The residue to watch here is a glutamate: acidic, midway along a helix, with more acids lined up on either side of it. The helix belongs to a RelE/ParE family toxin from Pseudonocardiaceae, the toxin half of a type II toxin-antitoxin system. The binder is a nanobody, a single antibody domain that reaches its target mostly through three loops, CDR1, CDR2 and CDR3. What should such a binder offer a surface like this?

The target: MTYSVKVLRPARKVLEKLARAQPKHAEAIEDAIEDLAEEPRPRCGKPLTGVPGVWRIRVGGYRVCYTINDGELLVLVVTISTRDDVYQMLRRYLGQ
The starting nanobody: QVQLVESGGALVQPGGSLRLSCAASGFTLSEVNNRWYRQAPGKEREWVAGMSLHSPKPSYEDSVKGRFTISRDDARNTVYLQMNSLKPEDTAVYYCNVRRGVHYWGQGTQVTVSS

Predicted structure:
């Protein structure tokens, strides 16, 4: 069962910057994102503590945070950032 | 079932141009990330260029920016690498690549830049 994967604009802008500056890191992140289409809940992924409905995977020094809609077979990538920033920024975004 | 076939590699002089092709079957290239890699003798395979599903612009390794262009013909399910201003350091076997769970590679096509 294959999910559709969409990358929201904030995360897309991070990918575009990485692709120009650090293309190998961008490649690894893009691969991990596309793997979510086949398995949205990988062993290396975790529900994000304190942020209901959000999952995260780690790719190098980056965290990819996403939501899963099983009814629509949809994965939405909402943020990509370094470890230090993602947790606080995501909680502010979701009002937690 | 999945097959990637590169072609277009040749011996050319410095400053020359080549266009590599990768014809795909078993995948629809517009539905996956498309990438070119190369491997010089005695070195590890390295990424060269890519087209991402999640970015409107192709990306390039620094040493080929401005000289190489990746493009795709969806009707032919074929991805290309146009290589201009070739240098001896571009000598390598060039591979196209797609990934769905695992990487799929073509057989490679040899590019040799020598005077």
């Amino acid at each position: 069962m294959t999910y559709s994967v969409k990358v929201l604009r904030p995360a897309r802008k991070v990918l575009e910057k990485l692709a120009r500056a650090q293309p190998k890191h961008a490649e690894a992140i893009e691969d991990a994102i596309e793997d979510l289409a086949e398995e949205p809940r990988p062993r290396c992924g975790k529900p994000l503590t304190g942020v209901p409905g959000v999952w995260r995977i780690r790719v190098g020094g980056y965290r990819v945070c996403y939501t899963i809609n099983d009814g629509e077979l949809l994965v939405l990538v909402v943020t990509i950032s370094t470890r230090d920033d993602v947790y606080q920024m995501l909680r502010r975004y979701l009002g937690q | 079932q999945v097959q990637l076939v590169e072609s277009g590699g040749a011996l050319v002089q410095p400053g020359g141009s080549l266009r590599l092709s990768c014809a795909a079957s078993g995948f629809t290239l517009s539905e996956v990330n498309n990438r070119w890699y190369r491997q010089a003798p005695g070195k590890e395979r390295e990424w060269v260029a890519g087209m991402s599903l999640h970015s409107p612009k192709p990306s390039y390794e620094d040493s080929v920016k401005g000289r190489f262009t990746i493009s795709r013909d969806d009707a032919r399910n074929t991805v290309y690498l146009q290589m201009n201003s070739l240098k001896p350091e571009d000598t390598a076997v060039y591979y196209c690549n797609v990934r769905r769970g695992v990487h799929y590679w073509g057989q490679g096509t040899q590019v040799t830049v020598s005077s």

Numbers run sequentially along each chain. The glutamate is the target's Glu30, and its acidic company includes Glu27, Asp31, Glu34 and Asp35. Nearby lie a greasy patch, Val5, Val7 and Ile33, and a second helical stretch with Arg12, Leu15, Glu16 and Ala19.

In the starting model, the binder's Arg35 in CDR1 forms salt bridges with Glu27, Glu30 and Asp31, and its Arg99 in CDR3 pairs with Asp35. CDR2 lies between the two helical stretches: Ser52 hydrogen-bonds to Glu30, His54 meets Val7 and Glu34, Pro56 rests against Glu16, and Ser59 sits on Ala19.

No laboratory has tested any of this: the structures are modelled, and every effect on binding is a model's prediction. Each candidate is judged against the template, the best design so far.

Problem: Take two changes in CDR3, R99I + G101L. Both put a greasy side chain where there was none. How does the candidate fare?

Solution: It ranks worse, and the template stays. In the template, Arg99 pairs with Asp35 and its side chain also hydrogen-bonds to the backbone of Asp31, while Gly101 only grazes Asp35. The model cannot place the new loop reliably, so the new contacts are unknown. A likely reason is charge: isoleucine cannot form a salt bridge with Asp35. The pair does not show how much Leu101 matters.

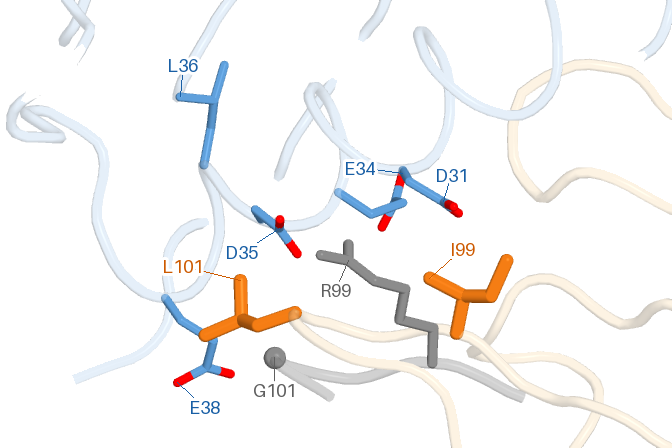
R99I + G101L in CDR3, near the target's Asp31 and Asp35, with the old side chains in gray, the new ones in orange and the target's residues in blue. The close-ups each come from a single predicted structure, whose polar contacts are dashed; the discussion ignores those that don't recur across predictions.

Problem: Now remove an arginine from each of two loops, R35S in CDR1 + R99G in CDR3. What does the prediction say?

Solution: The candidate ranks far worse, so the template is unchanged. Arg35 holds Glu27, Glu30 and Asp31 by salt bridges, and Arg99 holds Asp35. Neither serine nor glycine carries a charge, which probably explains much of the drop. Again the model gives no trustworthy placement, and the two losses cannot be weighed separately.

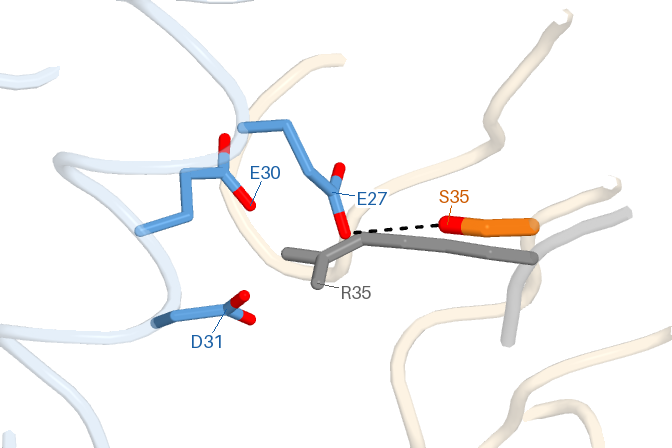
R35S in CDR1, facing the target's Glu27, Glu30 and Asp31.

Problem: Turn to CDR2 and make one change, S52N. Serine and asparagine are both polar and uncharged, but asparagine is larger. Does the size matter?

Solution: The candidate is predicted to bind better, and it becomes the template. Ser52 makes a hydrogen bond to Glu30; Asn52 instead lies against that residue. Around it, the backbones of His54 and Ser55 gain hydrogen bonds to Glu30, and Trp47 now touches Glu27. Perhaps the longer side chain simply covers more of Glu30 while staying polar.

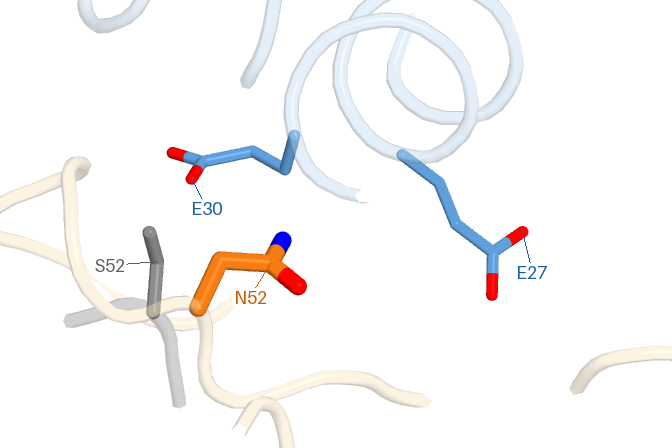
S52N in CDR2, beside the target's Glu27 and Glu30.

Problem: Go back to CDR1 with a single change, R35N. Asparagine is polar, like arginine, but neutral. Is polarity enough at this position?

Solution: No: this candidate ranks far worse, and the template carries on with Arg35. There, the arginine lies along Glu27 and forms salt bridges with Glu27 and Asp31. With asparagine, the model finds no pose it can stand behind. The likely reason is the missing positive charge opposite a row of acids. Since nothing else changes, the drop belongs to this position alone.

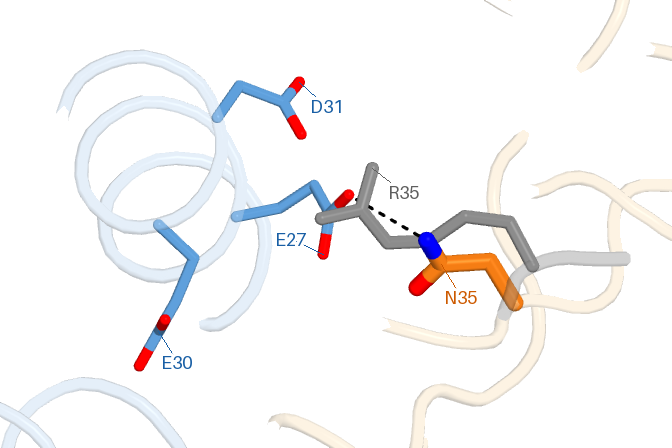
R35N in CDR1, facing the target's Glu27, Glu30 and Asp31.

Problem: Two changes fall together in CDR2, H54F + P56D. One brings in a flat aromatic ring, the other a negative charge. What is the result?

Solution: The pair ranks better and is the new template. Phe54 keeps His54's contacts with Val5, Val7 and Glu30, adds Ile33, and gives up a hydrogen bond to Glu34 while still touching that residue. Asp56 loses the proline's contact with Glu16 and finds no lasting partner. Ser55 now reaches Leu15 and Glu16, and the backbone of Leu53 bonds to Glu30. A greasy ring plausibly suits the valines, though the pair leaves the credit undivided.

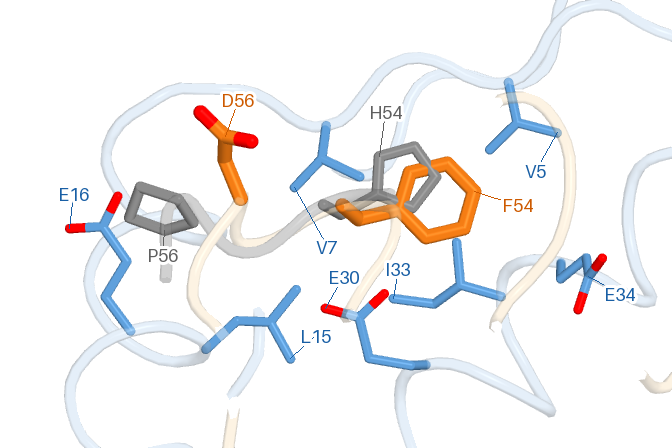
H54F + P56D in CDR2, near the target's Val5, Val7, Glu16 and Ile33.

Problem: Next comes N52S + L53I, also in CDR2. The first restores the original serine; the second swaps one greasy side chain for another of similar size. Does the template gain?

Solution: It does not; the candidate ranks worse and is set aside. Ser52 hardly meets Glu30, where Asn52 lay against it. The backbone hydrogen bonds to Glu30 from residues 53, 54 and 55 all disappear, and Ser55 leaves Leu15. Arg35 does gain a salt bridge with Glu30, and Ser55 a hydrogen bond to Glu16. The shorter serine may cover Glu30 less well, but the share of each change stays unknown.

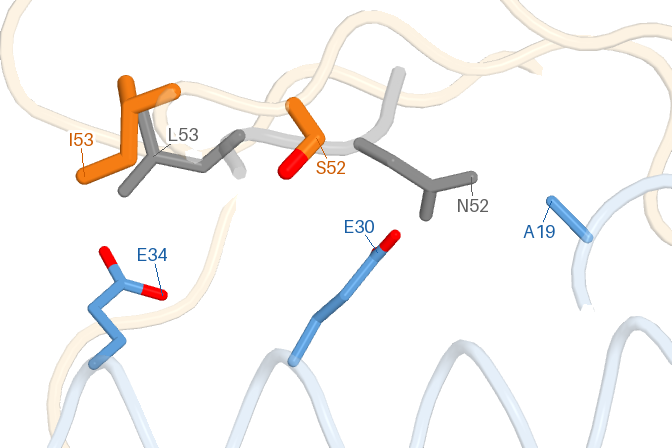
N52S + L53I in CDR2, near the target's Glu30 and Glu34.

Problem: If the target is so acidic, consider another arginine in CDR1, N33R. Does more positive charge help?

Solution: Not in this setting: the candidate ranks worse, and Asn33 stays in the template. Asn33 makes one hydrogen bond to Glu34. Arg33 makes salt bridges with Glu27 and Asp31 and lies against Glu30 and Glu34, which looks like a gain. Yet Arg35 loses its packing against Glu27, and Ser55 its backbone bond to Glu30. Possibly two like charges so close together compete for the same acids.

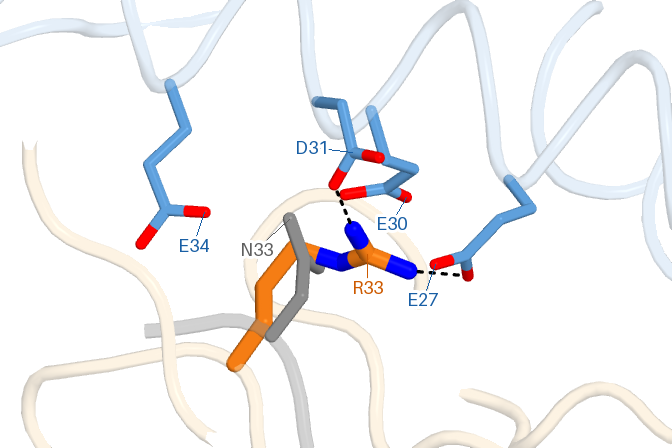
N33R in CDR1, among the target's Glu27, Glu30, Asp31 and Glu34.

Problem: Try the same arginine with a partner in CDR2, N33R + L53I. Does the company change the answer?

Solution: The candidate ranks far worse, and the template holds. Arg33 pairs with Glu30, Asp31 and Glu34, and Lys57 gains a salt bridge with Glu16. Against that, Ile53 has no settled contact, the backbones of residues 53 and 54 lose their bonds to Glu30, and Phe54 leaves Val5. The model thus shows added charge pairs alongside a poorer fit in CDR2; which change costs more is not separable here.

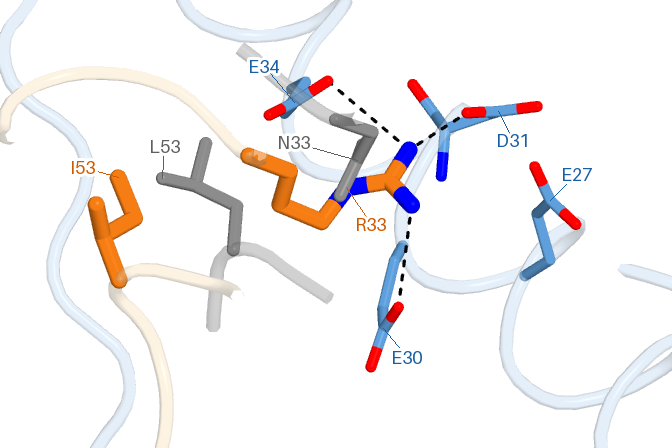
N33R + L53I, near the target's Glu27, Glu30, Asp31 and Glu34.

Problem: Now L53I by itself. Leucine and isoleucine have the same atoms, arranged differently. Can so small a change register?

Solution: It does, and the candidate ranks worse, so Leu53 remains. The leucine's backbone bonds to Glu30; Ile53 loses that bond and rests on Glu34 instead. Phe54 loses its own backbone bond to Glu30 and its contact with Glu34. Arg35 gains Glu30, while Asn33 trades its side-chain hydrogen bond to Glu34 for a backbone one. A greasy side chain probably gains little from lying against an acid.

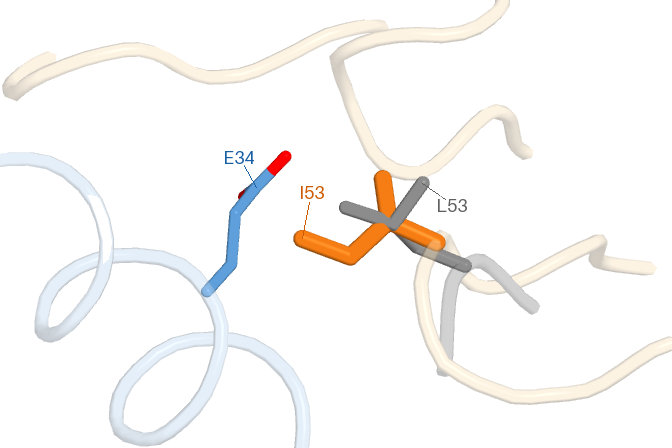
L53I in CDR2, beside the target's Glu34, with the old binder laid onto the new pose.

Problem: Combine a CDR1 change with a CDR2 change, N33R + N52S. An arginine arrives and an asparagine shrinks to serine. Better or worse?

Solution: Worse, by a plain margin, and the template stands. Arg33 pairs with Glu27, Glu30 and Asp31, and Ser52 hydrogen-bonds to Glu30. Meanwhile Arg35 loses its packing on Glu27, and the backbones of Leu53 and Phe54 let go of Glu30. Ser55 shifts onto Arg12. The listed contacts show both gains and losses, and do not settle why the losses should win.

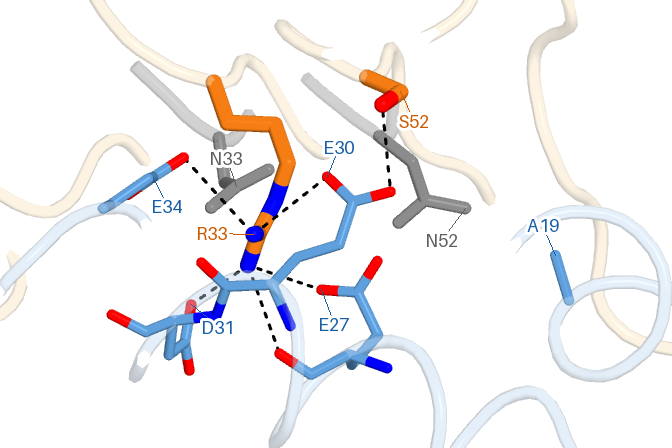
N33R + N52S, near the target's Glu27, Glu30, Asp31 and Glu34.

Problem: Make CDR2 smaller at two places, L53S + S59G. How much does the loop depend on them?

Solution: The candidate ranks far worse, leaving the template as it was. Ser53 only brushes Glu34 and loses the backbone bond to Glu30, while Gly59 gives up Ser59's contact with Ala19. Phe54 also leaves Val5 and Glu34. Hydrogen bonds gained by Asn33 and Asn52, and a salt bridge from Arg35, do not rescue the prediction. Glycine has no side chain to lay on Ala19, a likely part of the cost, but the pair hides its share.

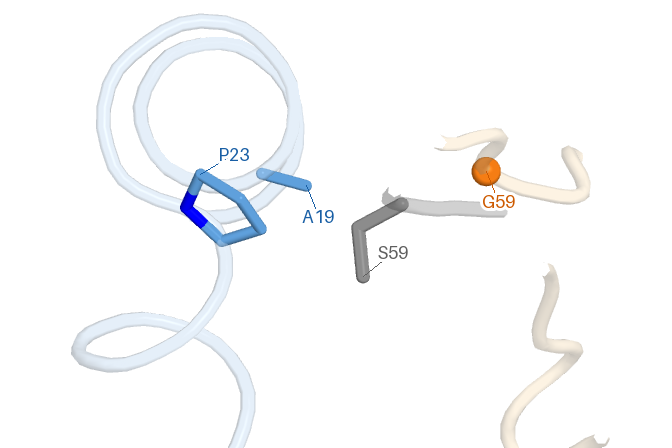
S59G in CDR2, next to the target's Ala19 and Pro23.

Problem: Place a long, charged side chain in the middle of CDR2, S55R. Glu16 and Glu30 are both within reach. Does the arginine pay its way?

Solution: The candidate ranks far worse, and Ser55 stays. Arg55 keeps Leu15 and Glu16, adds Ala19, and exchanges the serine's hydrogen bonds to Glu30 for a salt bridge. However, the backbones of Leu53 and Phe54 lose their bonds to Glu30, and Lys57 loses Glu16. Those losses point the right way, but they do not clearly explain so large a drop.

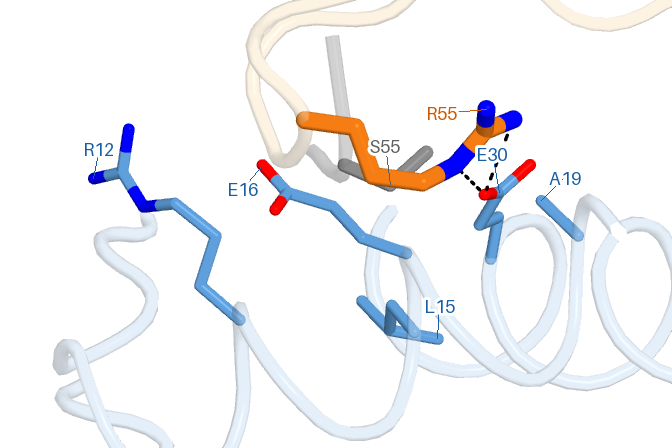
S55R in CDR2, among the target's Leu15, Glu16, Ala19 and Glu30.

Problem: Put three familiar changes into one candidate, N52S + L53I + S55R. What happens when they share a loop?

Solution: Together they rank better, and the trio becomes the template. Arg55 again pairs with Glu30 and covers Leu15, Glu16 and Ala19. Ser52 hydrogen-bonds to Glu30, Ile53 merely grazes Arg12, and the backbone of Phe54 now bonds to Arg12 instead of Glu30. Asp56 gains a backbone bond to Glu16. Perhaps the smaller Ser52 leaves more room for the bulky arginine. In any case, the benefit belongs to the combination: S55R alone, L53I alone and N52S + L53I all rank worse in the preceding template.

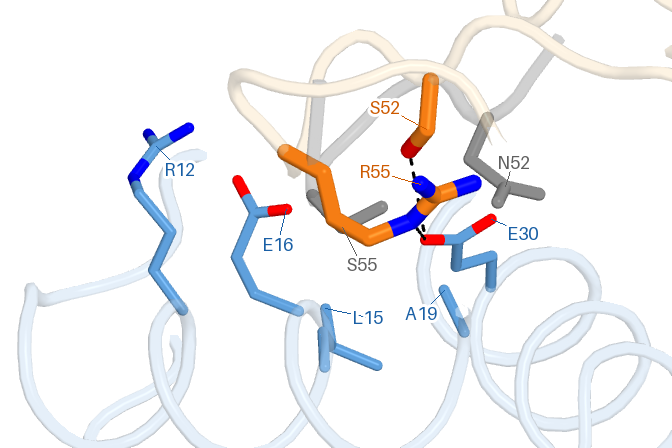
N52S + S55R in CDR2, near the target's Leu15, Glu16, Ala19 and Glu30.

Problem: Test the greasy end of the loop with I53M + F54A. Bulk moves from one position to its neighbor. Is that a fair exchange?

Solution: The candidate ranks far worse, and the template keeps Ile53 and Phe54. Met53 reaches Val5 and gains a backbone bond to Arg12. Ala54 keeps only Val7 and the backbone bond to Arg12, losing Val5, Glu30, Ile33 and Glu34. Farther off, Ser59 leaves Ala19, and Lys65 loses its bond to the backbone of Arg20. Alanine is probably too small to cover the patch that phenylalanine fills, though Met53 may contribute.

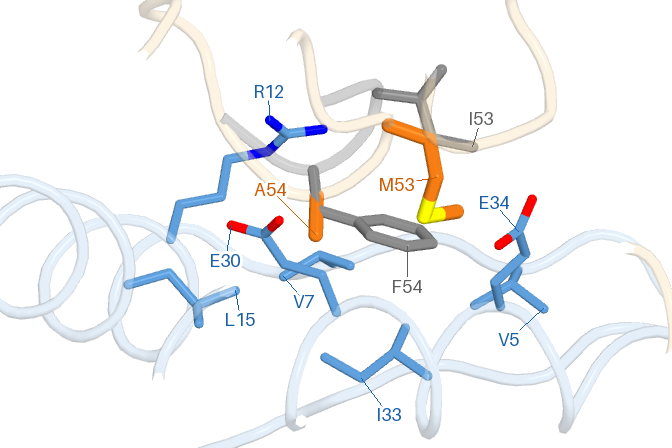
I53M + F54A in CDR2, near the target's Val5, Val7, Arg12 and Ile33.

Problem: Return to charge, with N33R in CDR1 + R99K in CDR3. One position gains a positive charge; the other keeps its own on a different side chain. What now?

Solution: The pair is predicted to bind better and is the new template. Arg33 forms salt bridges with Glu27, Glu30, Asp31 and Glu34. Lys99 keeps the salt bridge with Asp35 but drops Arg99's contacts with Asp31, and Tyr37 loses a hydrogen bond to Glu27. Positive charge among so many acids is a natural explanation. Still, N33R ranks worse in the earlier template, so its value seems to depend on context, and R99K is never tested alone.

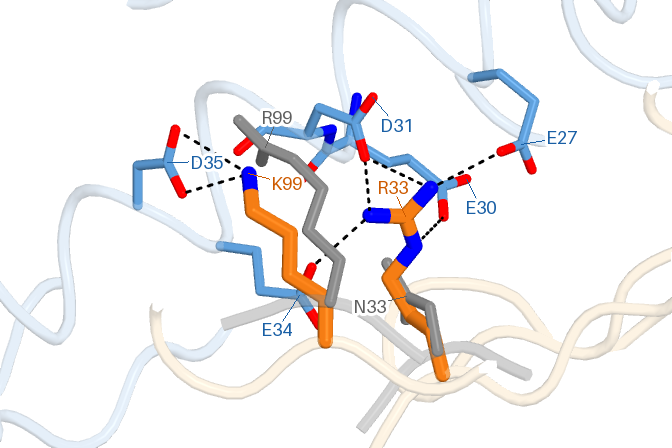
N33R + R99K, facing the target's Glu27, Glu30, Asp31, Glu34 and Asp35.

Problem: Load CDR2 with larger side chains, S52Y + F54Y + K57R. Two aromatic rings gain hydroxyls or replace a small residue, and the charge at 57 is kept. Does bulk help?

Solution: The candidate ranks far worse, and the template is untouched. Tyr52 reaches Glu27 and Glu30, and Tyr54 keeps all of Phe54's contacts. But Arg33 loses its salt bridge with Glu30, Ser59 leaves Ala19, and Arg57 loses Lys57's backbone bond to Glu16 and ends near Arg20, a like charge. Tyrosine's bulk at position 52 may disturb its neighbors; the trio cannot confirm it.

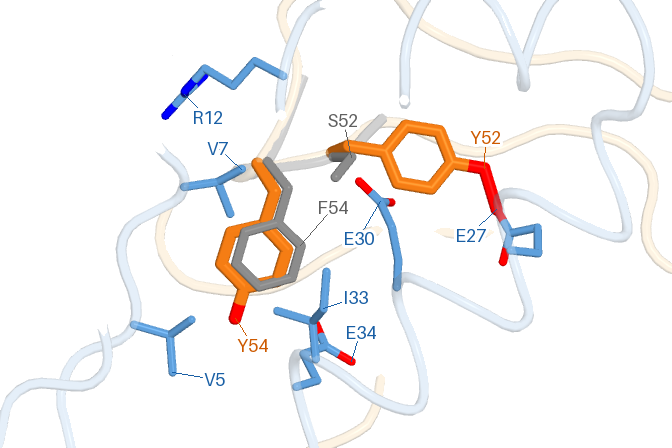
S52Y + F54Y in CDR2, near the target's Val5, Val7, Glu27 and Glu30.

Problem: Consider R35V in CDR1 + F54L in CDR2. One change removes a charge; the other keeps a greasy side chain but loses the ring. Can the interface absorb both?

Solution: It ranks far worse, and the template remains. Val35 makes no lasting contact where Arg35 pairs with Glu27 and Asp31. Leu54 keeps Val7, Glu30 and Ile33, but loses Val5, Glu34 and the backbone bond to Arg12. Losing the charge at 35 is the likelier main cost, since R35N alone also ranks far worse, but the share due to Leu54 is open.

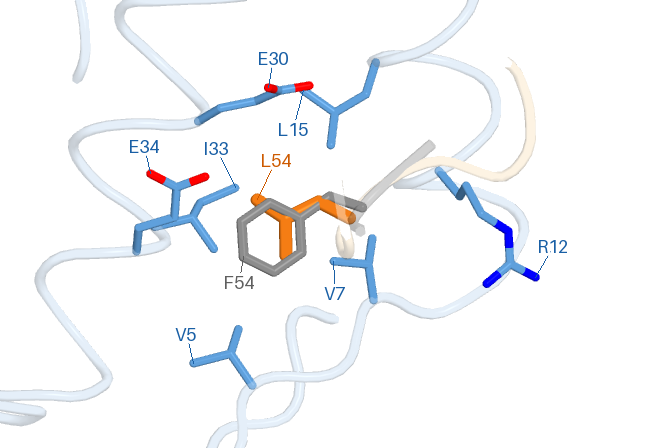
F54L in CDR2, near the target's Val5, Val7, Arg12 and Ile33.

The overall best is therefore the template made by N33R + R99K. It ranks far better than the starting design, and its modelled interface is confident. It differs from the start by N33R, L53I, H54F, S55R, P56D and R99K; position 52 is serine again.

The final nanobody: QVQLVESGGALVQPGGSLRLSCAASGFTLSEVRNRWYRQAPGKEREWVAGMSIFRDKPSYEDSVKGRFTISRDDARNTVYLQMNSLKPEDTAVYYCNVKRGVHYWGQGTQVTVSS

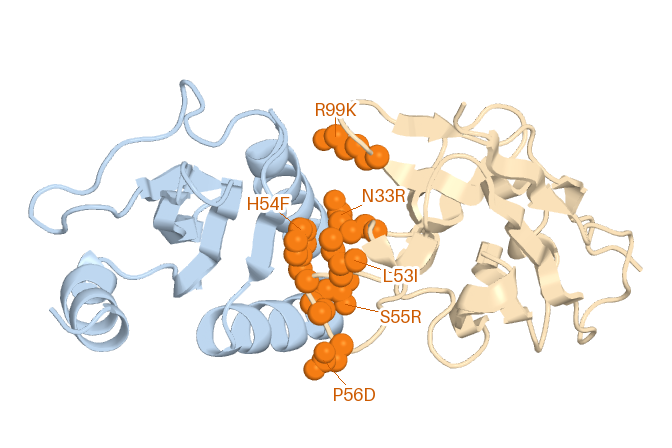
The whole final complex, with the target in pale blue, the binder in pale orange, and the side chains that differ from the start as orange spheres.

What, then, does this target want from a binder? Above all, the predictions favor positive charge facing the acidic helix. Arg35 is the clearest case, since its neutral replacements all rank far worse, one of them alone. Position 99 seems to want a positive side chain for Asp35, as arginine or lysine, though it is never changed alone. Arg33 helps only in the later template, together with Lys99.

For Val5, Val7 and Ile33, the predictions favor phenylalanine at 54. Alanine, leucine and tyrosine there all appear in losing candidates, each with other changes. Position 52 favors a small polar residue near Glu30, serine or asparagine depending on its neighbors. Arg55 can cover Leu15 and Ala19 and pair with Glu30, but it ranks well only with Ser52 and Ile53. Keeping Ser59 on Ala19 and Lys57 near Glu16 looks prudent, on less certain evidence.

What to avoid is neutralizing Arg35, shrinking Phe54, or judging a CDR2 change apart from its neighbors. A new salt bridge is not a sufficient guide either: several candidates gain one and still rank worse.